# Mutational analysis of an antibody Fv against a Chromobacterium KH domain-containing protein

A phenylalanine exposed on a β-strand, with acidic residues nearby, marks the site studied here on a KH domain-containing protein from Chromobacterium. All structures and binding effects described below were computed, and none was measured.

Target sequence: MATTIAQEIHRLKMLSNQIESLIKKETGANIEWTFRGQGNERFTISGTPDDVNAAVAFSAKMNSLRLEEPIVYDEELDTSFAYLCK

Starting Fv: VH: QVQLVQSGAEVKKPGASVKVSCKGSGYTFKHYFMHWVRQAPGQRLEWIGEIDAYDRETKYNQKFKGRVTLTVDISASTAYMELSSLRSEDTAVYYCARRPPGPQGPLQIWGQGTLVTVSS VL: DVVMTQSPLSLPVTPGEPASISCRSSQSLVNSQGFTYLNWYLQKPGQSPQLLIYGASNRASGVPDRFSGSGSGTDFTLKISRVEAEDVGVYYCMQGLEYPYTFGQGTKVEIK

Co-folded model of the target and the binder:
């Protein structure tokens, strides 16, 4: 039986919580994590530029998430955000 | 330099449809959500919906469910809002506004507004 | 829907004096990660709204430091330390946590 969309969304949410916790524990970065897209393993993170850089670097080091686009800096909010996927 | 420029004012009869455009410049269009907000005369701002230009995912205010469609043309850096089955109470100024993805994604840059007048 | 309630709805001010606007939400605007989804906008006469404050307390780029936001959970305040003539218009709070996103009624600030 194929996994339902609801079951897959739950799995992705649990996984993102685990990754977020590990990133914060290992780097001290304070980022906000947003699940993006229905049924996609895609995420947006945002925070200070230093925190986002640390989170992206850690995710790449652990081979856990892949950066889809260059990190974006928003001058108006003095924040960065990144698109990540499995 | 970031700018949102909307299409001009429209006068419509009840039952018709209207499609308002919003062209973004000075930024990478696909990296930002486009929101639509309207304001009837003397009334508060009312959120219509959003579209994520990155993957075209939409969310709509249920008040407008079935009557509103949000789309984007990435190559033209333009967002569109189409509202169908127009009624007189749809007379309002319609705004586009962009926001970054993420948790504190405010409506940071707004278009100039498009007056849509619905009268018989 | 999350109801946003502003007070006062009309605020006549004398230039140079402080002003304070309250906004209350029908539920907490803090997400599970501790971020607050409360924004303030000013709509000057005949203009589009403009962002003043995001995340309850952060000034947007170019916003004068006489504007400040505070509050948590369900109770939020926008303060103008010294009102200037250019500050007239309608101030709106907005929540961006729960769909549909909702605005307060607006507070009309005008020179008396």

Binder residues carry the prefix HC (heavy chain) or LC (light chain), and unprefixed residues belong to the target. Numbering is sequential along each chain and follows no antibody scheme.

In the starting model, the HC loops covered F81 and its neighbours V72, L77 and Y83, with polar contacts to E68, E69 and D74. CDR-L1 met E32, and CDR-L2 lay beside E76. Each candidate was made from the best design so far, termed the incumbent, and compared with it.

## HC P101L

With HC P101L, the binder likely ranked below the starting design. The CDR-H3 proline had rested on T44 and F81, whereas leucine reached toward R36 and Y83. The compact ring may have suited this spot better, or helped to shape the loop. Proline was retained.

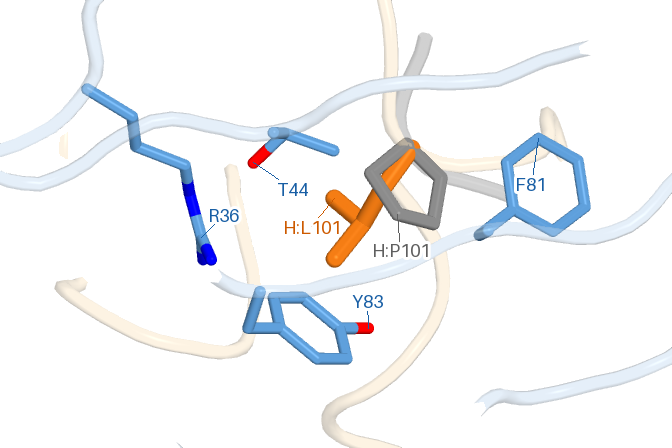
HC P101L near R36, T44, F81 and Y83, with the old side chain gray, the new one orange and target residues blue. In every panel, a dashed line is a polar contact in that particular model; the text goes by what most predictions agree on, which may be fewer bonds.

## HC P103L

HC P103L was predicted to be a large improvement and became the incumbent. Proline had simply lain against E32. Leucine contacted S46 and T79, and its backbone hydrogen-bonded to E32, as did that of HC Q104. Further away, LC S61 gained bonds to the backbone of E75 and E76. Replacing proline frees a backbone NH and relaxes the chain, which may have helped CDR-H3 settle in this background.

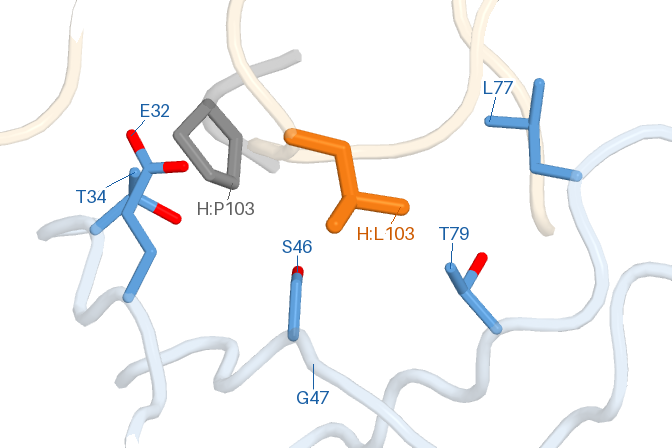
HC P103L beside target residues E32, S46 and T79.

## LC Y37F

The computed affinity of the LC Y37F variant was far lower than the incumbent's. This CDR-L1 tyrosine had hydrogen-bonded to E32, which phenylalanine only grazed. Although some peripheral contacts also shifted, the mutation removed just a hydroxyl, so its bond to the carboxylate was probably the main loss. Tyrosine stayed.

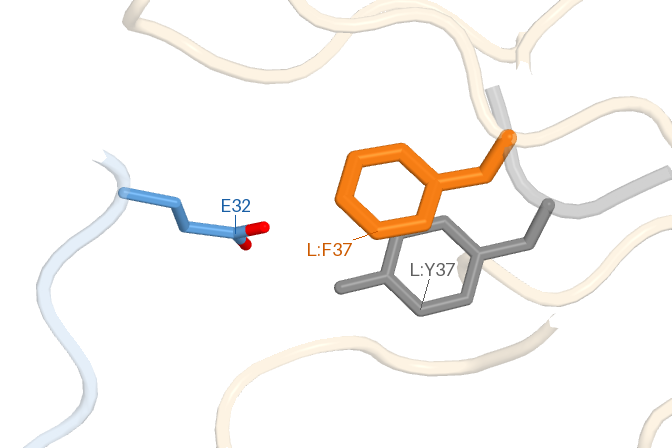
LC Y37F facing target residue E32.

## HC Y32T

Evaluation of HC Y32T predicted a much looser binder, which was set aside. The CDR-H1 tyrosine had hydrogen-bonded to D74 while lying against both D74 and F81. Threonine made no lasting contact, and the adjacent HC H31 lost its backbone bond to Y83. A hydroxyl on so short a side chain apparently could not span the gap.

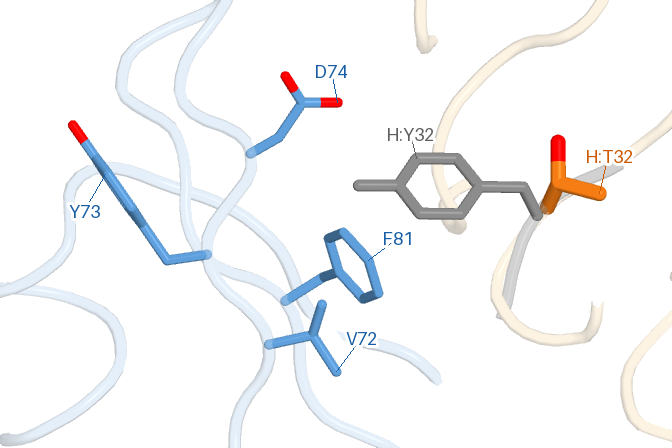
HC Y32T with target residues V72, D74 and F81.

## LC S61Y

The modelled interaction of the LC S61Y variant lost strength against the incumbent. Serine, in CDR-L2, had bonded to the backbone of E75 and E76. Tyrosine preserved the packing and main-chain bond with E76 but lost those side-chain bonds, perhaps because its hydroxyl sat too far out. HC Q104 also lost its bond to E32. Serine was kept.

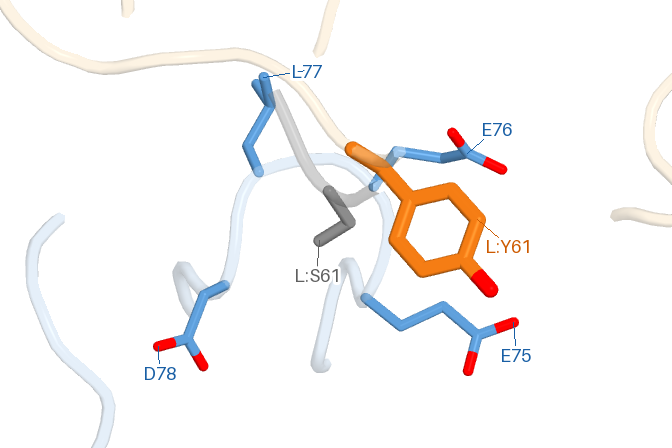
LC S61Y alongside target residues E75 to D78.

## HC H31I/Y32I

With HC H31I/Y32I, the binder likely ranked far below the incumbent, and the pair was dropped. The original CDR-H1 residues had covered V72, F81 and Y83 and hydrogen-bonded to Y83 and D74. The variant could not be placed reliably on the target, so its contacts were unknown. Losing both rings plausibly undermined the interface, but the cost could not be apportioned.

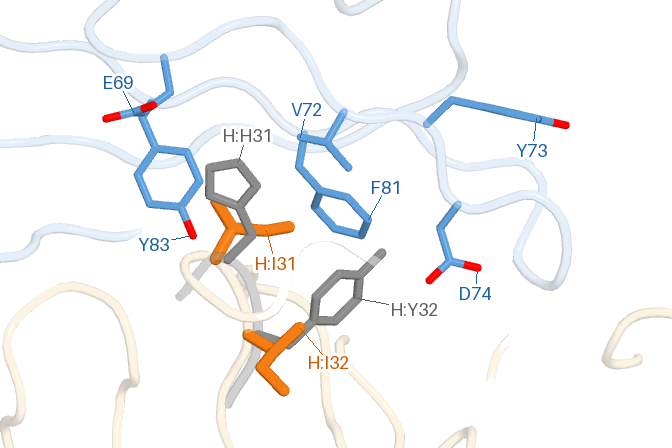
HC H31I/Y32I with target residues V72, D74, F81 and Y83.

## LC Y54A

LC Y54A was a predicted regression and was not adopted. This framework tyrosine had leaned on L77 and hydrogen-bonded to its backbone. Alanine had no stable contact, and LC S61 lost its side-chain bonds as well, suggesting that the tyrosine helped hold this target loop against the LC.

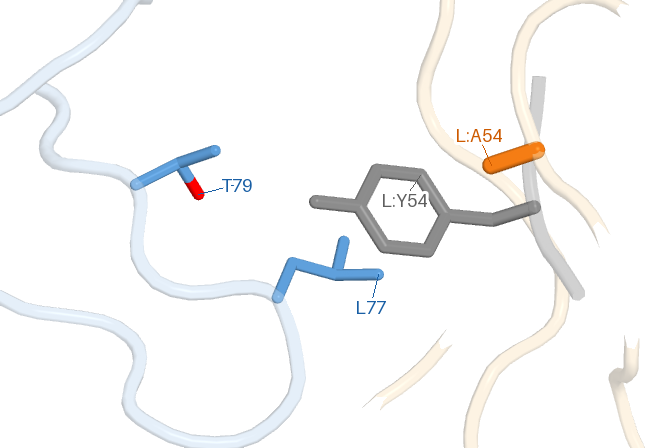
LC Y54A near target residues L77 and T79.

## HC P101V

The expected affinity of HC P101V was lower than that of the incumbent, which stood. Unlike leucine, valine still touched T44 and F81. However, the backbone bond to S46 passed from this position to HC L103, and HC P100 left F81. Since both aliphatic replacements fared worse, proline probably contributed loop geometry as well as nonpolar surface.

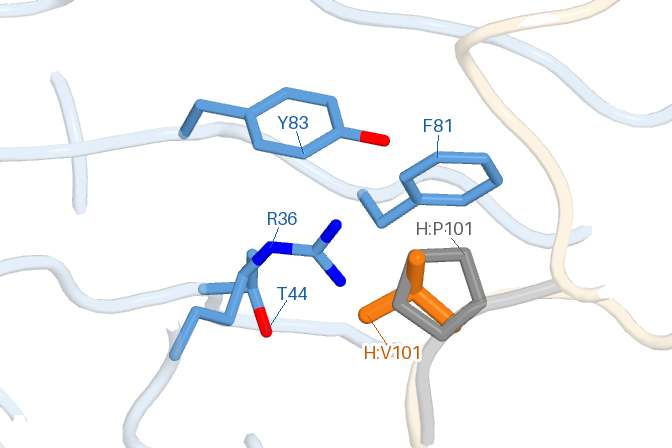
HC P101V among target residues R36, T44, F81 and Y83.

## HC R98S/L103N

When HC R98S/L103N was evaluated, it was predicted to bind far more loosely, and it was discarded. HC R98 had formed a salt bridge with D74, while HC L103 had engaged E32, S46 and T79. No trustworthy binding arrangement emerged for the variant. The loss of charge pairing, of nonpolar packing, or of both could have been responsible.

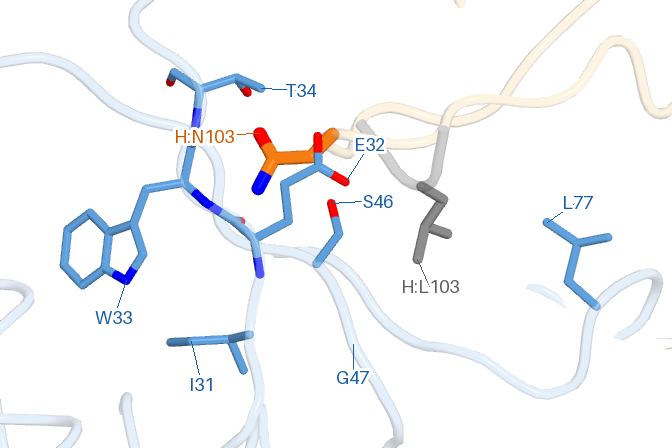
HC L103N near target residues E32, S46 and G47, with the variant laid onto the earlier design's pose.

## HC E57Q/LC Y37R

The computed interaction of HC E57Q/LC Y37R weakened relative to the incumbent, so neither mutation was kept. HC E57 had only brushed G37, and glutamine found no steady partner. LC R37 replaced the tyrosine's hydrogen bond to E32 with a salt bridge. Charge complementarity may not have repaid the cost of desolvating and ordering an arginine, although this candidate alone could not separate the mutations.

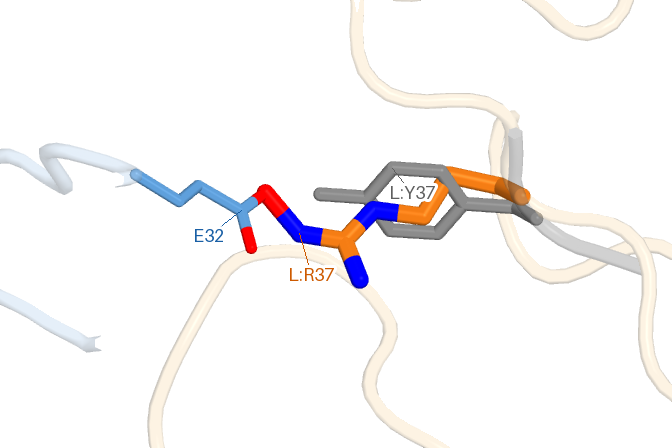
LC Y37R opposite target residue E32.

## LC A60V

With LC A60V, the binder likely ranked below the incumbent, and alanine remained. This CDR-L2 residue had skimmed E76 and L77. Valine pressed against E76, which also gained a bond from HC Q108, but the neighbouring LC S61 lost its side-chain bonds to the target backbone. The extra bulk may have disturbed a close approach.

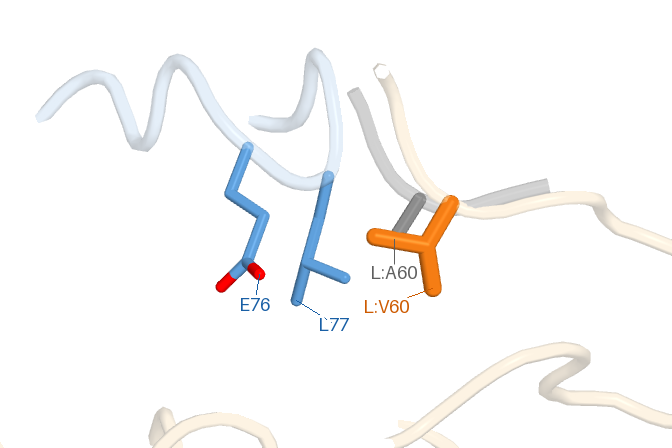
LC A60V next to target residues E76 and L77.

## HC E57Q

HC E57Q alone brought essentially no predicted change and was not carried forward. Glutamate had made glancing contact with G37, and glutamine was similarly marginal beside R36, G37 and Q38. The charge at this CDR-H2 position seemed unimportant, pointing to LC Y37R as the likelier cause of the earlier pair's decline.

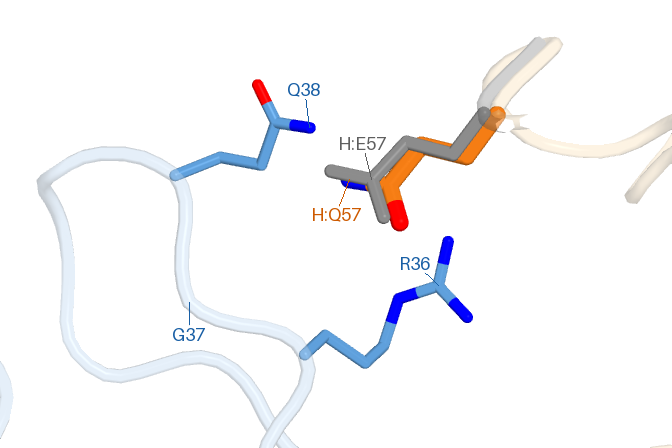
HC E57Q beside target residues R36, G37 and Q38.

## HC Y54R/L103S

The modelled affinity of HC Y54R/L103S was lower, leaving the incumbent in place. HC Y54, in CDR-H2, had hydrogen-bonded to E68 and rested on E69 and Y83. Arginine formed salt bridges with both glutamates but approached the positive charges of R36 and R42. HC S103 bonded to E32 without leucine's packing on S46 and T79. Either repulsion or lost packing might have outweighed the new polar contacts.

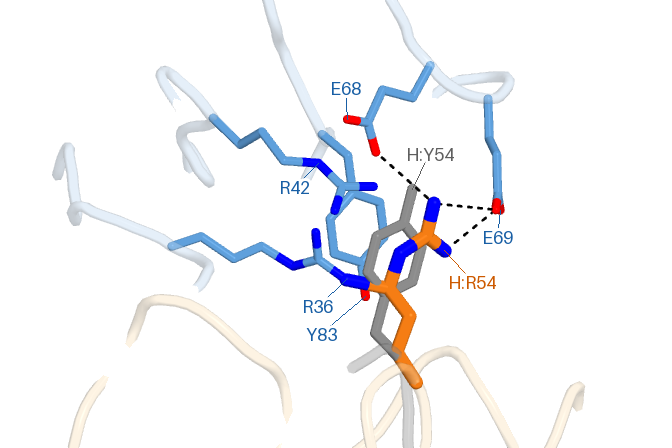
HC Y54R among target residues R36, R42, E68, E69 and Y83.

## HC Q104Y/LC Q33N

Evaluation of HC Q104Y/LC Q33N predicted a tighter binder, which became the incumbent. HC Y104 gave up the backbone bond to E32 and scarcely met the target. In CDR-L1, glutamine had lain against W33 and bonded to its backbone, whereas the shorter asparagine sat against E20. LC S32 gained a bond to N17, while LC S61 lost its side-chain bonds. Closer engagement of the helix bearing N17 and E20 may have helped, but the contacts did not clearly explain the gain, and neither mutation was tested alone.

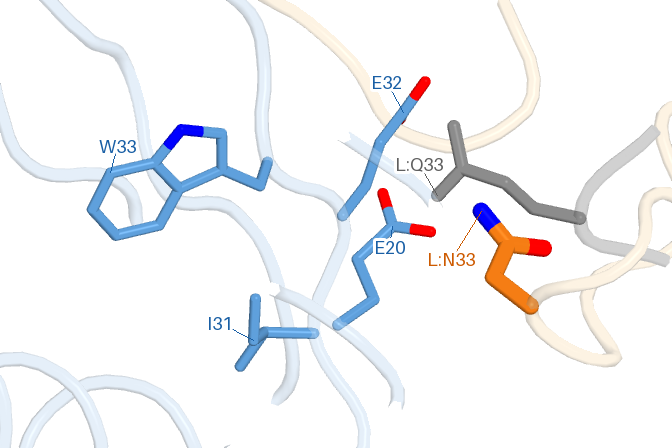
LC Q33N with target residues E20, E32 and W33.

## HC Y54L/P100R

The predicted interaction of HC Y54L/P100R lost much of the incumbent's strength, and the pair was rejected. HC L54 retained contact with R36 but surrendered E68, E69 and Y83. HC R100 kept proline's contacts with L77 and F81 and added a bond to T79. Elsewhere, HC D52 gained a salt bridge to R36, but D74 lost its salt bridge with HC R98 and its packing with HC Y32. Disruption around either E68 or D74 could have accounted for the fall.

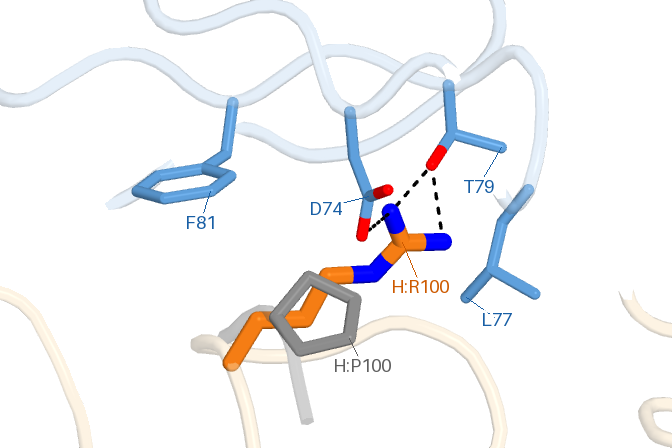
HC P100R near target residues D74, L77, T79 and F81.

## HC L103P

With HC L103P, the binder likely ranked above the incumbent, and it took that place. In the current background, leucine had packed against and bonded to E32 but no longer rested on S46 or T79. The restored proline lost the backbone bond yet fitted against E32, S46, G47 and T79, a broader seat than it had at the start. The intervening HC Q104Y/LC Q33N pair had apparently changed which residue suited this position.

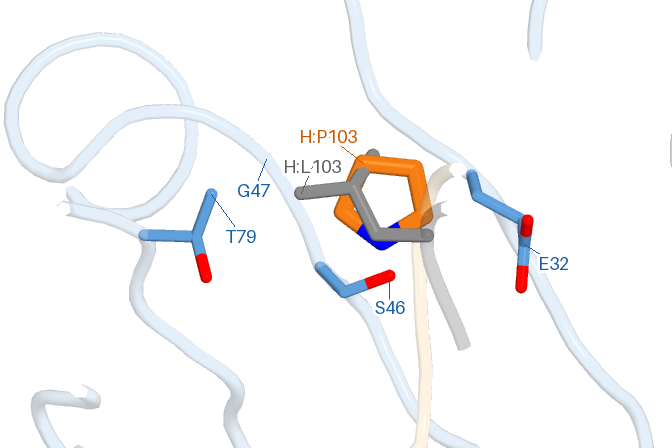
HC L103P against target residues E32, S46, G47 and T79.

## The resulting design

The best design overall had this sequence: VH: QVQLVQSGAEVKKPGASVKVSCKGSGYTFKHYFMHWVRQAPGQRLEWIGEIDAYDRETKYNQKFKGRVTLTVDISASTAYMELSSLRSEDTAVYYCARRPPGPYGPLQIWGQGTLVTVSS VL: DVVMTQSPLSLPVTPGEPASISCRSSQSLVNSNGFTYLNWYLQKPGQSPQLLIYGASNRASGVPDRFSGSGSGTDFTLKISRVEAEDVGVYYCMQGLEYPYTFGQGTKVEIK

Because HC position 103 had returned to proline, it differed from the start only by HC Q104Y/LC Q33N. It was nevertheless predicted to bind far better, with a confidently modelled interface. On the target helix, LC N31 and LC S32 hydrogen-bonded to N17, LC N33 bonded to E20, and LC E98 formed a salt bridge with K13.

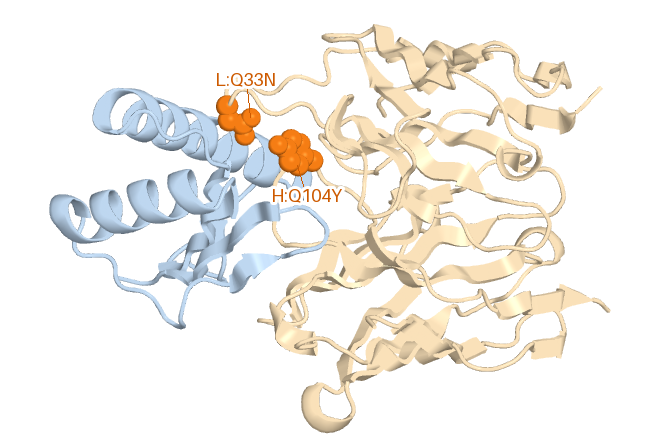
The whole final complex, with the target pale blue, the binder pale orange and the side chains of HC Q104Y/LC Q33N as orange spheres.

## What the predictions favored

The predictions favored tyrosines that combined packing with a hydrogen bond: HC Y32 at D74, LC Y37 at E32 and LC Y54 at L77. HC Y54 at E68, HC H31 over F81 and Y83, and the positive charge of HC R98 at D74 also appeared to carry the interface, although they were altered only in paired mutations.

Compact prolines suited the surface around T44, L77 and F81, most clearly at HC position 101. HC position 103 did best with whichever nonpolar residue reached S46 and T79, a preference worth retesting whenever its neighbours change. Small residues were favored at LC positions 60 and 61, as was the pairing of HC Y104 with LC N33, while HC position 57 tolerated the loss of its charge.

The predictions argued against trimming the contact tyrosines, adding bulk beside E76, and introducing arginine merely because the site is acidic. Every candidate with a new arginine, each alongside another mutation, was predicted to bind less well, even when salt bridges formed.